# Reading a nanobody's interface with a STAS/SEC14 domain-containing protein

The surface this nanobody covers is a patchwork of helices, loops and a short piece of strand, with aliphatic and aromatic side chains lying among charged ones. It belongs to a STAS/SEC14 domain-containing protein, possibly shown here as a single domain. All structures and binding outcomes below are computed, and none has been tested by experiment.

Target sequence: MKISTTQKRLEELSEIKYEVHIGKSSEVNYLEIMVLKFMGVYGFGSTGNSDAIFMRAIGEAVLEAWEPGALIIDLSELSYEWGDQLEYVFGMGSYKYRDMPFPIALIVGDKSEEAIRTLLVGIKSTKGLNEIGWVFKEISDAWNYIETKLKEYDSQKLL

Starting nanobody: QVQLQESGGGLVQAGGSLTLSCAVSGLIRRILVNGWFRQAPGKEREFVAAITVFNGDTYYTDSVKGRFTISRDNAKNTVFLQMNSLKPEDTAVYYCAALERYQLELLDKPEEYNYWGQGTQVTVSS

Predicted structure:
Amino acid sequence: MKISTTQKRLEELSEIKYEVHIGKSSEVNYLEIMVLKFMGVYGFGSTGNSDAIFMRAIGEAVLEAWEPGALIIDLSELSYEWGDQLEYVFGMGSYKYRDMPFPIALIVGDKSEEAIRTLLVGIKSTKGLNEIGWVFKEISDAWNYIETKLKEYDSQKLL
Amino acid sequence: QVQLQESGGGLVQAGGSLTLSCAVSGLIRRILVNGWFRQAPGKEREFVAAITVFNGDTYYTDSVKGRFTISRDNAKNTVFLQMNSLKPEDTAVYYCAALERYQLELLDKPEEYNYWGQGTQVTVSS
């Protein structure tokens, strides 16, 4: 029996870039809010599956590294047209934060807005993004949503 | 690959309360929604409630709003349905389900759910 291995790097999965920004919650001042931004082009259909794997893997890693109390996923500079596997990205942190609430919000941009709407509400739906309670077009609205959720959970002694 | 097991069903008098549990196991990383459905004899399976895994948002059919509460214990991968103010028309087999999609139009559509439990009987006597 011969043992054969091939070297792998995470960057082989995607050309998407990311940035991590961290700020302090004003409502729950011992917690931090992470903004995880993805930039580039998400592949069309199944060619984007490796992008989703990369984005989820990066998300889990940065959540482990900095352990924020909440997350904003910023897709405002991501081009996204179609692909079911993007939903997989929204599950990041679910295992790590399994013992506590971990609110997540999403920011969409001009090159992702309609595709995200149809992904989350349905291609036949006439419902807008405003009917998805955790998806926003502006960082300020996403931040306010997160602060509201953190305040609610803190008042319930869940944090 | 994903297994769901309901428990907590039984006989209860009208106006009473009951809590259903659903243990979720297996390859659960792709599950985004957990749901409860019910089926009375001679009727089609109907949506009761759903909860999202990551934000805990909840959705209910109109006939149970204010009486039923869906919740999830993420640490134990267990979904609950707290049923209060039970009525004879709540009598049904209750099914736990899991969905690998997060799409609002699919939450109440049993044909879209990927995994199902075996069901637990709830009987509400008058």

Numbering runs sequentially along each chain, without an antibody scheme. Each variant is compared with the parent, the best design so far. Residues belong to the binder unless marked as the target's.

## 1. L32I and R101K

Problem: Leu32 in CDR1 rests against target Glu87, with which Arg101 in CDR3 forms a salt bridge. Are L32I and R101K together neutral for predicted binding?

Solution: No, they are detrimental, and the parent stays. The variant cannot be placed reliably. Lysine keeps the charge but may miss arginine's geometry, though either swap could be responsible.

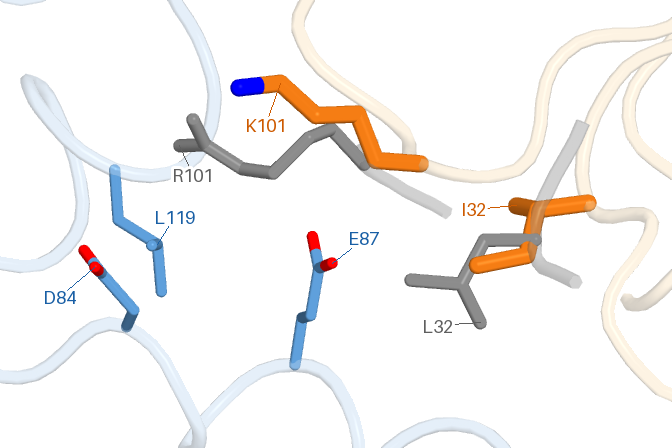
R101K and L32I near target Asp84, Glu87 and Leu119, with old side chains gray, new ones orange and target residues blue. Only one of the repeated predictions is pictured each time, with dashes for its possible hydrogen bonds; a bond that most other predictions lack is treated as absent in the text.

## 2. L32Y

Problem: Leu32 leans on target Glu87. How would you rate L32Y?

Solution: Harmful, by prediction, so it is dropped. No dependable binding position emerges. A bulky ring may fit poorly beside this target helix.

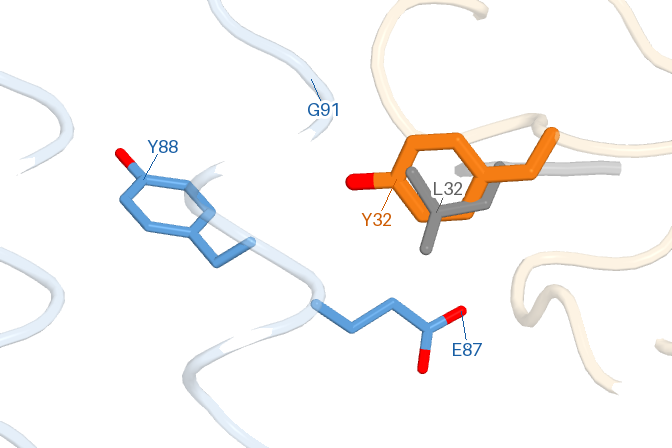
L32Y beside target Glu87, Tyr88 and Gly91.

## 3. D57A

Problem: Asp57 in CDR2 only grazes target Trp134. How does D57A affect the computed thermodynamic favourability of binding?

Solution: It goes up, and this variant becomes the parent. Ala57 also just grazes the ring, but Tyr59 now hydrogen-bonds to target Trp134 and the backbone of target Ile132, and Leu104 meets that isoleucine. Arg30 leaves target Gln85 and Tyr88, and Gln103 loses its bond to the backbone of target Thr118. Removing a charge beside a hydrophobic patch probably lets the loops settle differently.

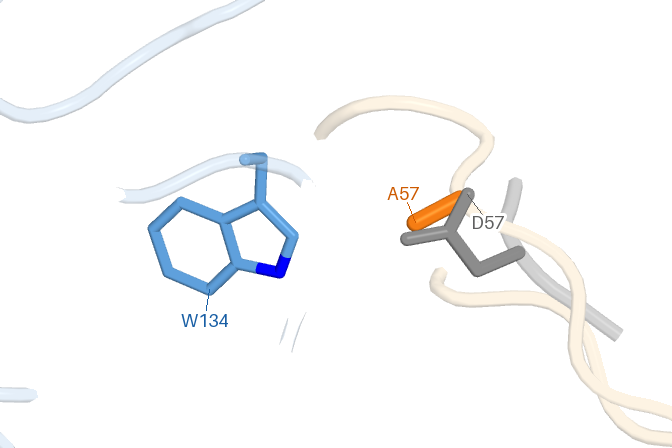
D57A next to target Trp134.

## 4. N55I, Q103S and E105M

Problem: Asn55 and Gln103 hydrogen-bond to the backbone of target Ile104 and Leu119, respectively. Glu105 pairs backbones with target Val121, bonds to target Ser125 and touches target Lys127. Is predicted binding lower or higher after N55I, Q103S and E105M?

Solution: Much lower, and the parent stays. The modelled placement becomes uncertain. Isoleucine and methionine cannot replace the polar side-chain bonds, a plausible cost, but no swap is isolated.

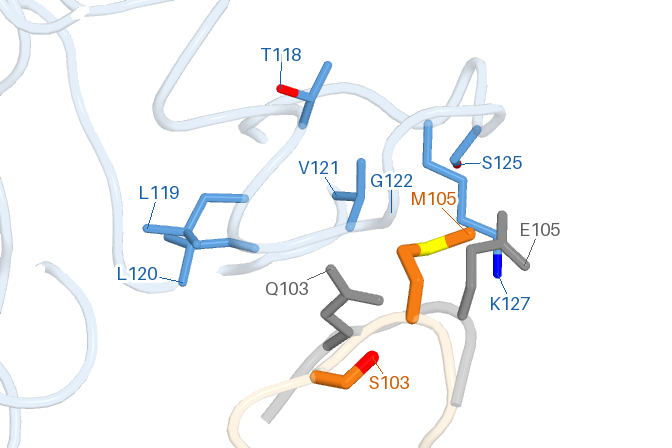
E105M and Q103S laid onto the parent's pose, near target Leu119, Val121, Ser125 and Lys127.

## 5. E105T

Problem: Glu105 lies along target Val121, Ser125 and Lys127. Would E105T alone be expected to make the binder worse or better?

Solution: Far worse, so it is discarded. No trustworthy complex is found. Threonine lacks the charge that suits the nearby lysine, and its branching may disturb the backbone pairing.

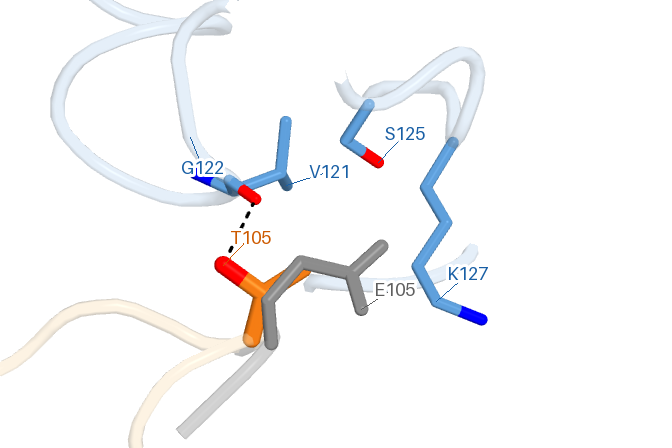
E105T near target Val121, Ser125 and Lys127.

## 6. G56F and Y102F

Problem: Gly56 in CDR2 brushes target Lys149 and Tyr153, while Tyr102 in CDR3 sits against target Leu120 and Trp134. Are G56F and Y102F neutral for predicted binding?

Solution: No, they are beneficial, and both carry forward. Phe56 reaches target Pro101, and Phe102 adds target Ile132 to its partners. One swap adds nonpolar surface and the other removes a hydroxyl from oily surroundings, so either could help.

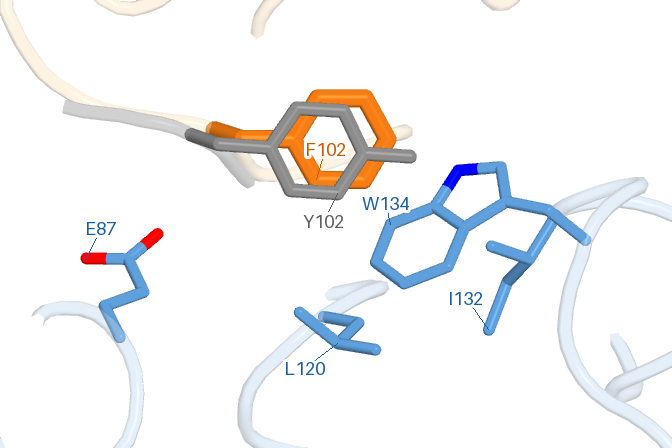
Y102F among target Glu87, Leu120, Ile132 and Trp134.

## 7. L32R and E105F

Problem: Leu32 now hardly reaches target Glu87. Glu105 bonds to target Val121 and Ser125 and, in this parent, forms a salt bridge with target Lys127. How do L32R and E105F rate?

Solution: Harmful in the model, and neither is kept. Arg32 gains no salt bridge. Phe105 retains the backbone pairing and touches the serine, but loses both polar side-chain bonds, a likely cost. Gln103 also slips off target Val121.

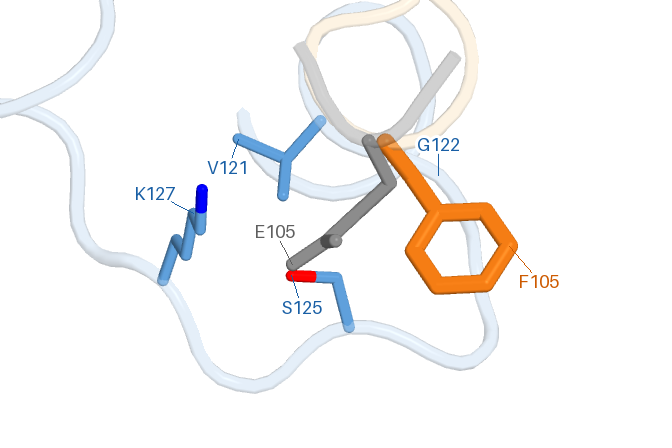
E105F near target Val121, Ser125 and Lys127.

## 8. T52V and E105D

Problem: Thr52 in CDR2 has no lasting target contact, while Glu105 bonds to target Val121, Ser125 and Lys127. What do T52V and E105D do to the computed favourability of binding?

Solution: It rises, giving a new parent. Val52 stays out of contact, Asp105 keeps glutamate's bonds, and Phe102 loses touch with target Ile132. The contacts do not explain the gain. A shorter acid may be easier to hold still, or valine may steady its loop.

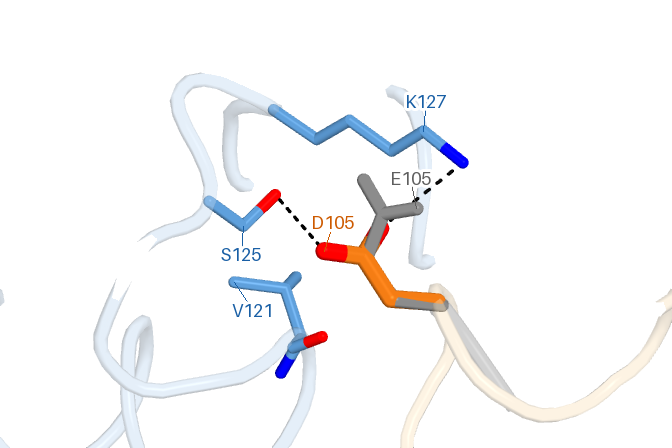
E105D near target Val121, Ser125 and Lys127.

## 9. F54W, Y59V and D105N

Problem: Phe54 lies against target Phe90 and Trp134, Tyr59 bonds to target Ile132 and Trp134, and Asp105 pairs with target Lys127. Is predicted binding lower or higher with F54W, Y59V and D105N?

Solution: Far lower, and the parent stands. The variant has no convincing placement. A larger ring, a lost hydroxyl and a neutralized acid could each contribute.

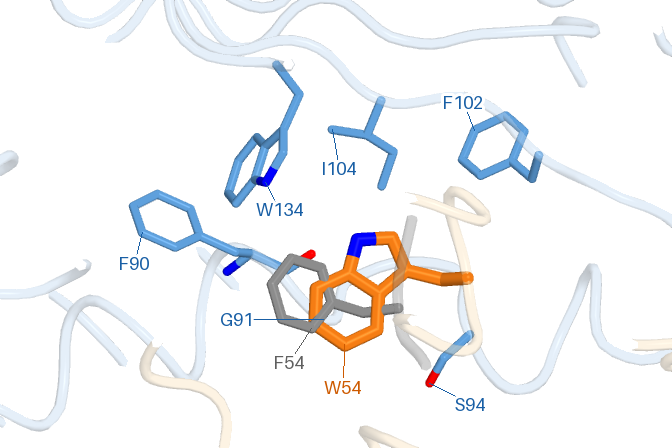
F54W near target Phe90, Ile104 and Trp134.

## 10. I31L

Problem: Ile31 in CDR1 makes no regular contact with the target. Would I31L make modelled binding worse or better?

Solution: Neither, and the parent is retained. Leu31 also stays clear, so moving the side chain's branch point probably matters little in this setting.

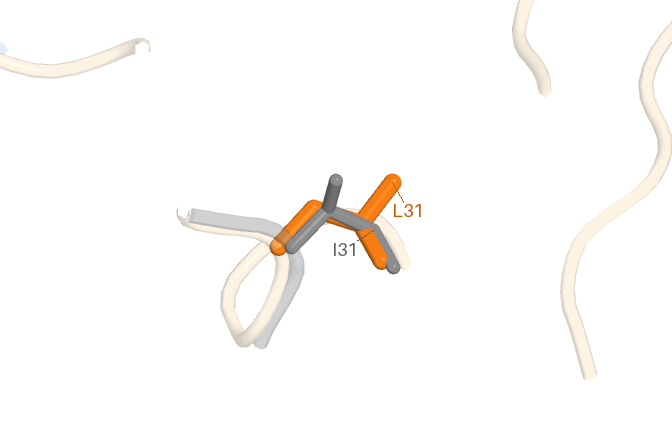
I31L, with no target residue close enough to draw.

## 11. F54Y, R101K and L104K

Problem: Phe54 touches target Phe90 and Trp134, and Arg101 now skims target Glu87 and Leu119. Leu104 pairs backbones with target Leu120 and nestles among target Val121, Lys127, Glu131 and Ile132. Are F54Y, R101K and L104K neutral for predicted binding?

Solution: No, they are strongly detrimental and are dropped. The complex cannot be modelled with confidence. Putting a hydroxyl and a charge into largely nonpolar contacts may be costly, though blame cannot be divided.

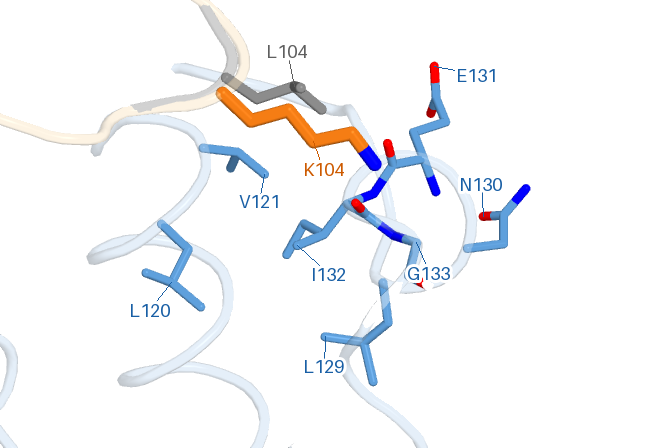
L104K laid onto the parent's pose, near target Leu120, Val121, Glu131 and Ile132.

## 12. R29Y

Problem: Arg29 in CDR1 has no persistent target partner in this parent. How would you rate R29Y?

Solution: Neutral, by prediction, and it is not adopted. Tyr29 finds no partner either, so there is apparently little to gain or lose.

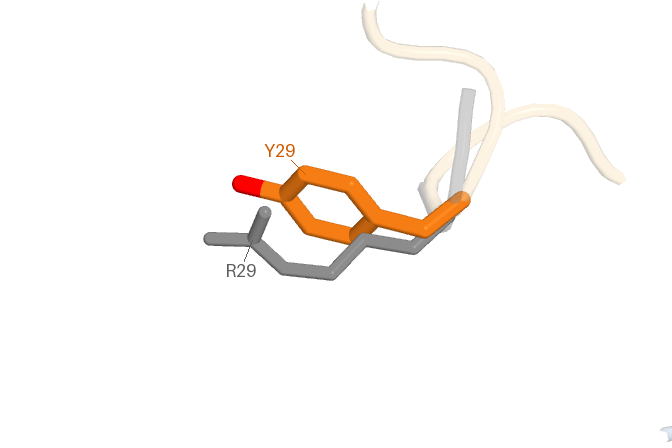
R29Y, with no target residue near enough to show.

## 13. Y59F, R101W and L104Y

Problem: Tyr59 bonds to target Ile132 and Trp134, Arg101 brushes target Glu87 and Leu119, and Leu104 sits by target Val121 and Ile132. How do Y59F, R101W and L104Y affect the computed favourability of binding?

Solution: It falls sharply, leaving the parent in place. No reliable arrangement appears. Phe59 lacks the bonding hydroxyl, and the other rings may crowd CDR3, but these effects are not separated.

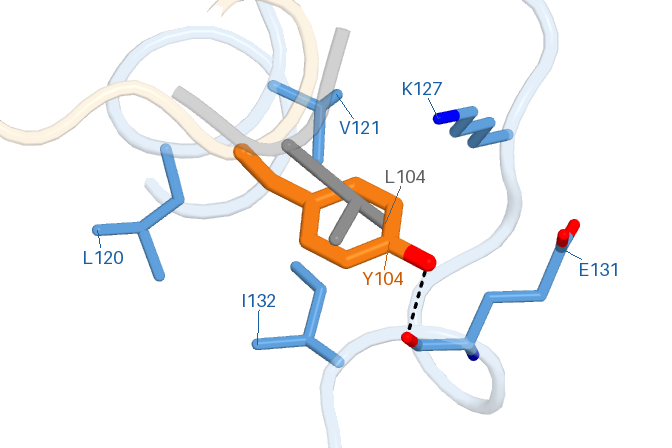
L104Y among target Val121, Lys127, Glu131 and Ile132.

## 14. L104F

Problem: Leu104 fits among target Val121, Lys127, Glu131 and Ile132, its backbone bonded to target Leu120. Is predicted binding lower or higher after L104F?

Solution: Lower, so leucine stays. Phe104 keeps the same partners, while Phe102 regains target Ile132 and Gln103 loses target Leu120. These contacts give no clear explanation, though a flat ring may fit less snugly.

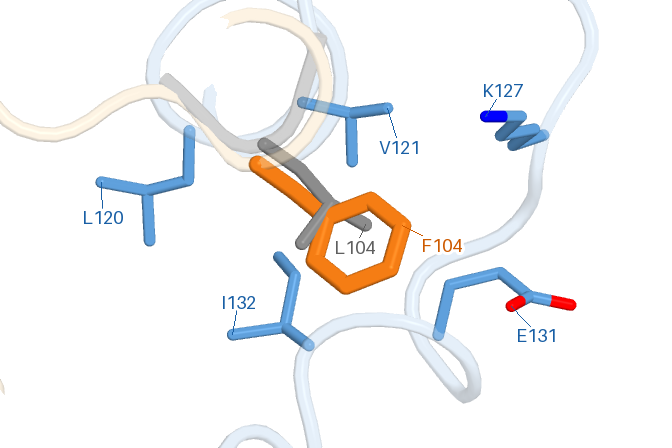
L104F among target Leu120, Val121, Lys127, Glu131 and Ile132.

## 15. F54Y, F102L and D105R

Problem: Phe54 and Phe102 both meet target Trp134, along with target Phe90 and Leu120, respectively. Asp105 pairs with target Lys127. Would F54Y, F102L and D105R be expected to worsen or improve binding?

Solution: Worsen it greatly, and none is kept. The binder's position is left unresolved. Arg105 could repel the lysine, while the other swaps may upset the aromatic cluster.

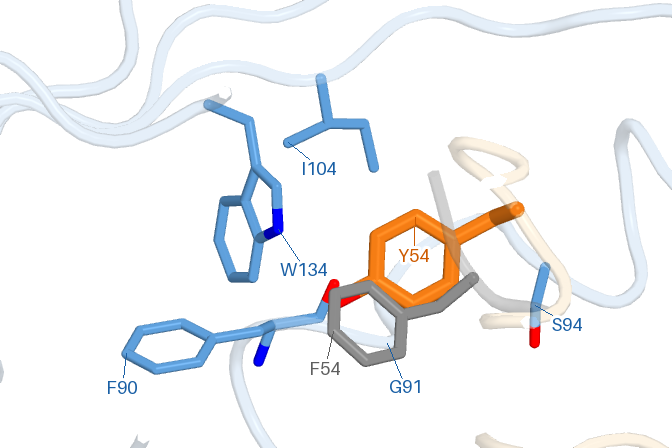
F54Y near target Phe90, Ile104 and Trp134.

## 16. Y59L and D105Y

Problem: Tyr59 bonds to target Ile132 and Trp134, and Asp105 to target Val121, Ser125 and Lys127. Are Y59L and D105Y neutral for predicted binding?

Solution: No, they are very detrimental, and the parent remains. No credible placement results. Leucine has no hydroxyl and tyrosine no negative charge, so two polar anchors are probably weakened at once.

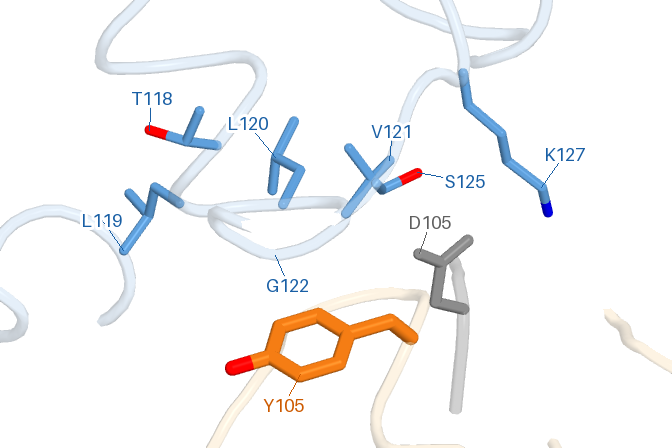
D105Y near target Val121, Ser125 and Lys127.

## 17. I31L, L32G and Q103V

Problem: Ile31 has no stable contact, Leu32 grazes target Glu87, and Gln103 bonds to the backbone of target Leu119 while touching target Leu120. How do I31L, L32G and Q103V rate?

Solution: Beneficial in the model, and all three carry forward. Leu31 now lies against target Glu87, Phe90 and Leu120, Gly32 is out of contact, and Val103 meets target Val121, which Asp105's side chain leaves. Arg29 gains a salt bridge with target Glu87, Arg30 reaches target Gly91, and Phe54 adds target Ile104.

Since I31L alone was neutral, its new role seems to depend on its companions. Glycine may give CDR1 the room or flexibility to turn leucine toward the target.

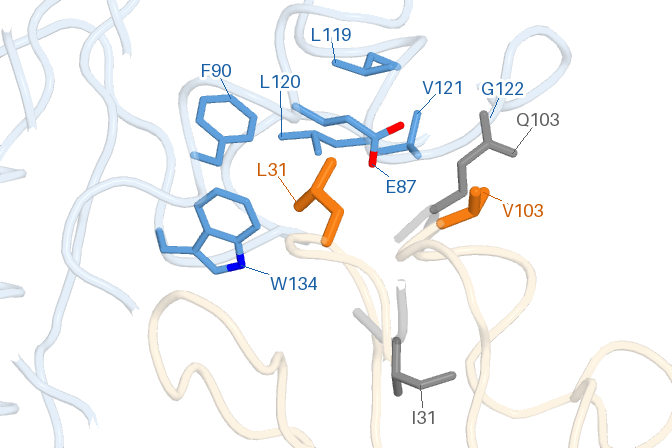
Q103V and I31L near target Glu87, Phe90, Leu120 and Val121.

## 18. R29Y, F54W and Y59W

Problem: Arg29 pairs with target Glu87, Phe54 touches target Phe90, Ile104 and Trp134, and Tyr59 bonds to target Ile132 and Trp134. What do R29Y, F54W and Y59W do to the computed favourability of binding?

Solution: It drops steeply, and the parent stays. Tyr29 trades the salt bridge for contact with target Tyr95, Trp54 loses target Ile104, and Trp59 only skims its neighbours. Arg30 leaves target Gly91, Leu31 leaves target Phe90, and Asn55 loses its hydrogen bond, though Asp105 regains contact with target Val121. The bigger rings may pry CDR2 away, and the once neutral R29Y now has a salt bridge to lose.

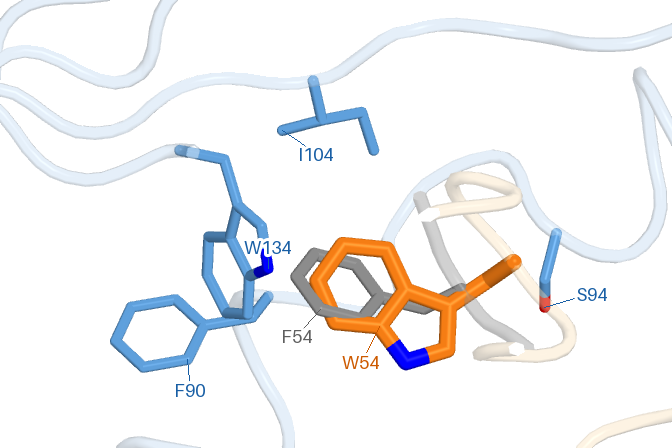
F54W near target Phe90, Ser94, Ile104 and Trp134.

## What this target wants

The best design is variant 17, carrying I31L, L32G, T52V, G56F, D57A, Y102F, Q103V and E105D. It is predicted to bind far better than the start, with a confidently modelled interface.

Final nanobody: QVQLQESGGGLVQAGGSLTLSCAVSGLIRRLGVNGWFRQAPGKEREFVAAIVVFNFATYYTDSVKGRFTISRDNAKNTVFLQMNSLKPEDTAVYYCAALERFVLDLLDKPEEYNYWGQGTQVTVSS

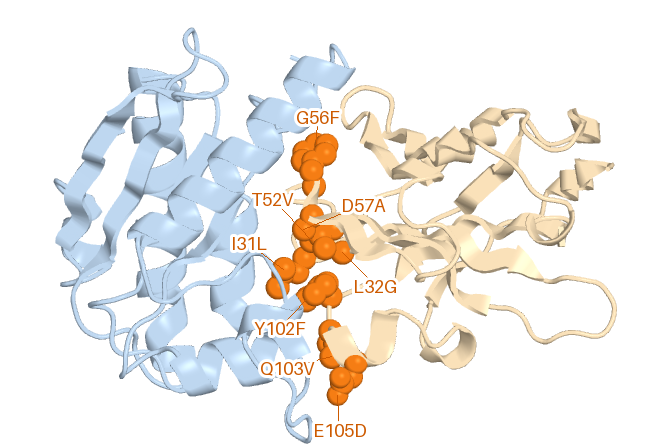
The final complex, with the target pale blue, the binder pale orange and side chains that differ from the start as orange spheres.

The predictions favor a nonpolar centre. Leu31, Phe54, Ala57 and Phe102 cover the patch formed by target Phe90, Leu120 and Trp134, while Phe56 reaches target Pro101 and Phe102. Val103 and Leu104 flank target Val121, and the backbone at binder positions 104 and 105 pairs with target Leu120 and Val121.

Around this centre they favor specific polar partners: an acid at 105 for target Ser125 and Lys127, Tyr59 for target Ile132 and Trp134, Asn55 for the backbone of target Ile104, and Arg29 for target Glu87. Arg101 bonds to the backbone of target Leu119, and framework Asn74 and Ala75 meet the target's Arg98 loop.

They disfavor removing the acid at 105, enlarging Leu104, a bulky ring at 32, and an acid at 57. Every variant that replaces Phe54, Tyr59 or Arg101 also fares worse, but always with other swaps present, so the case for keeping each is less direct.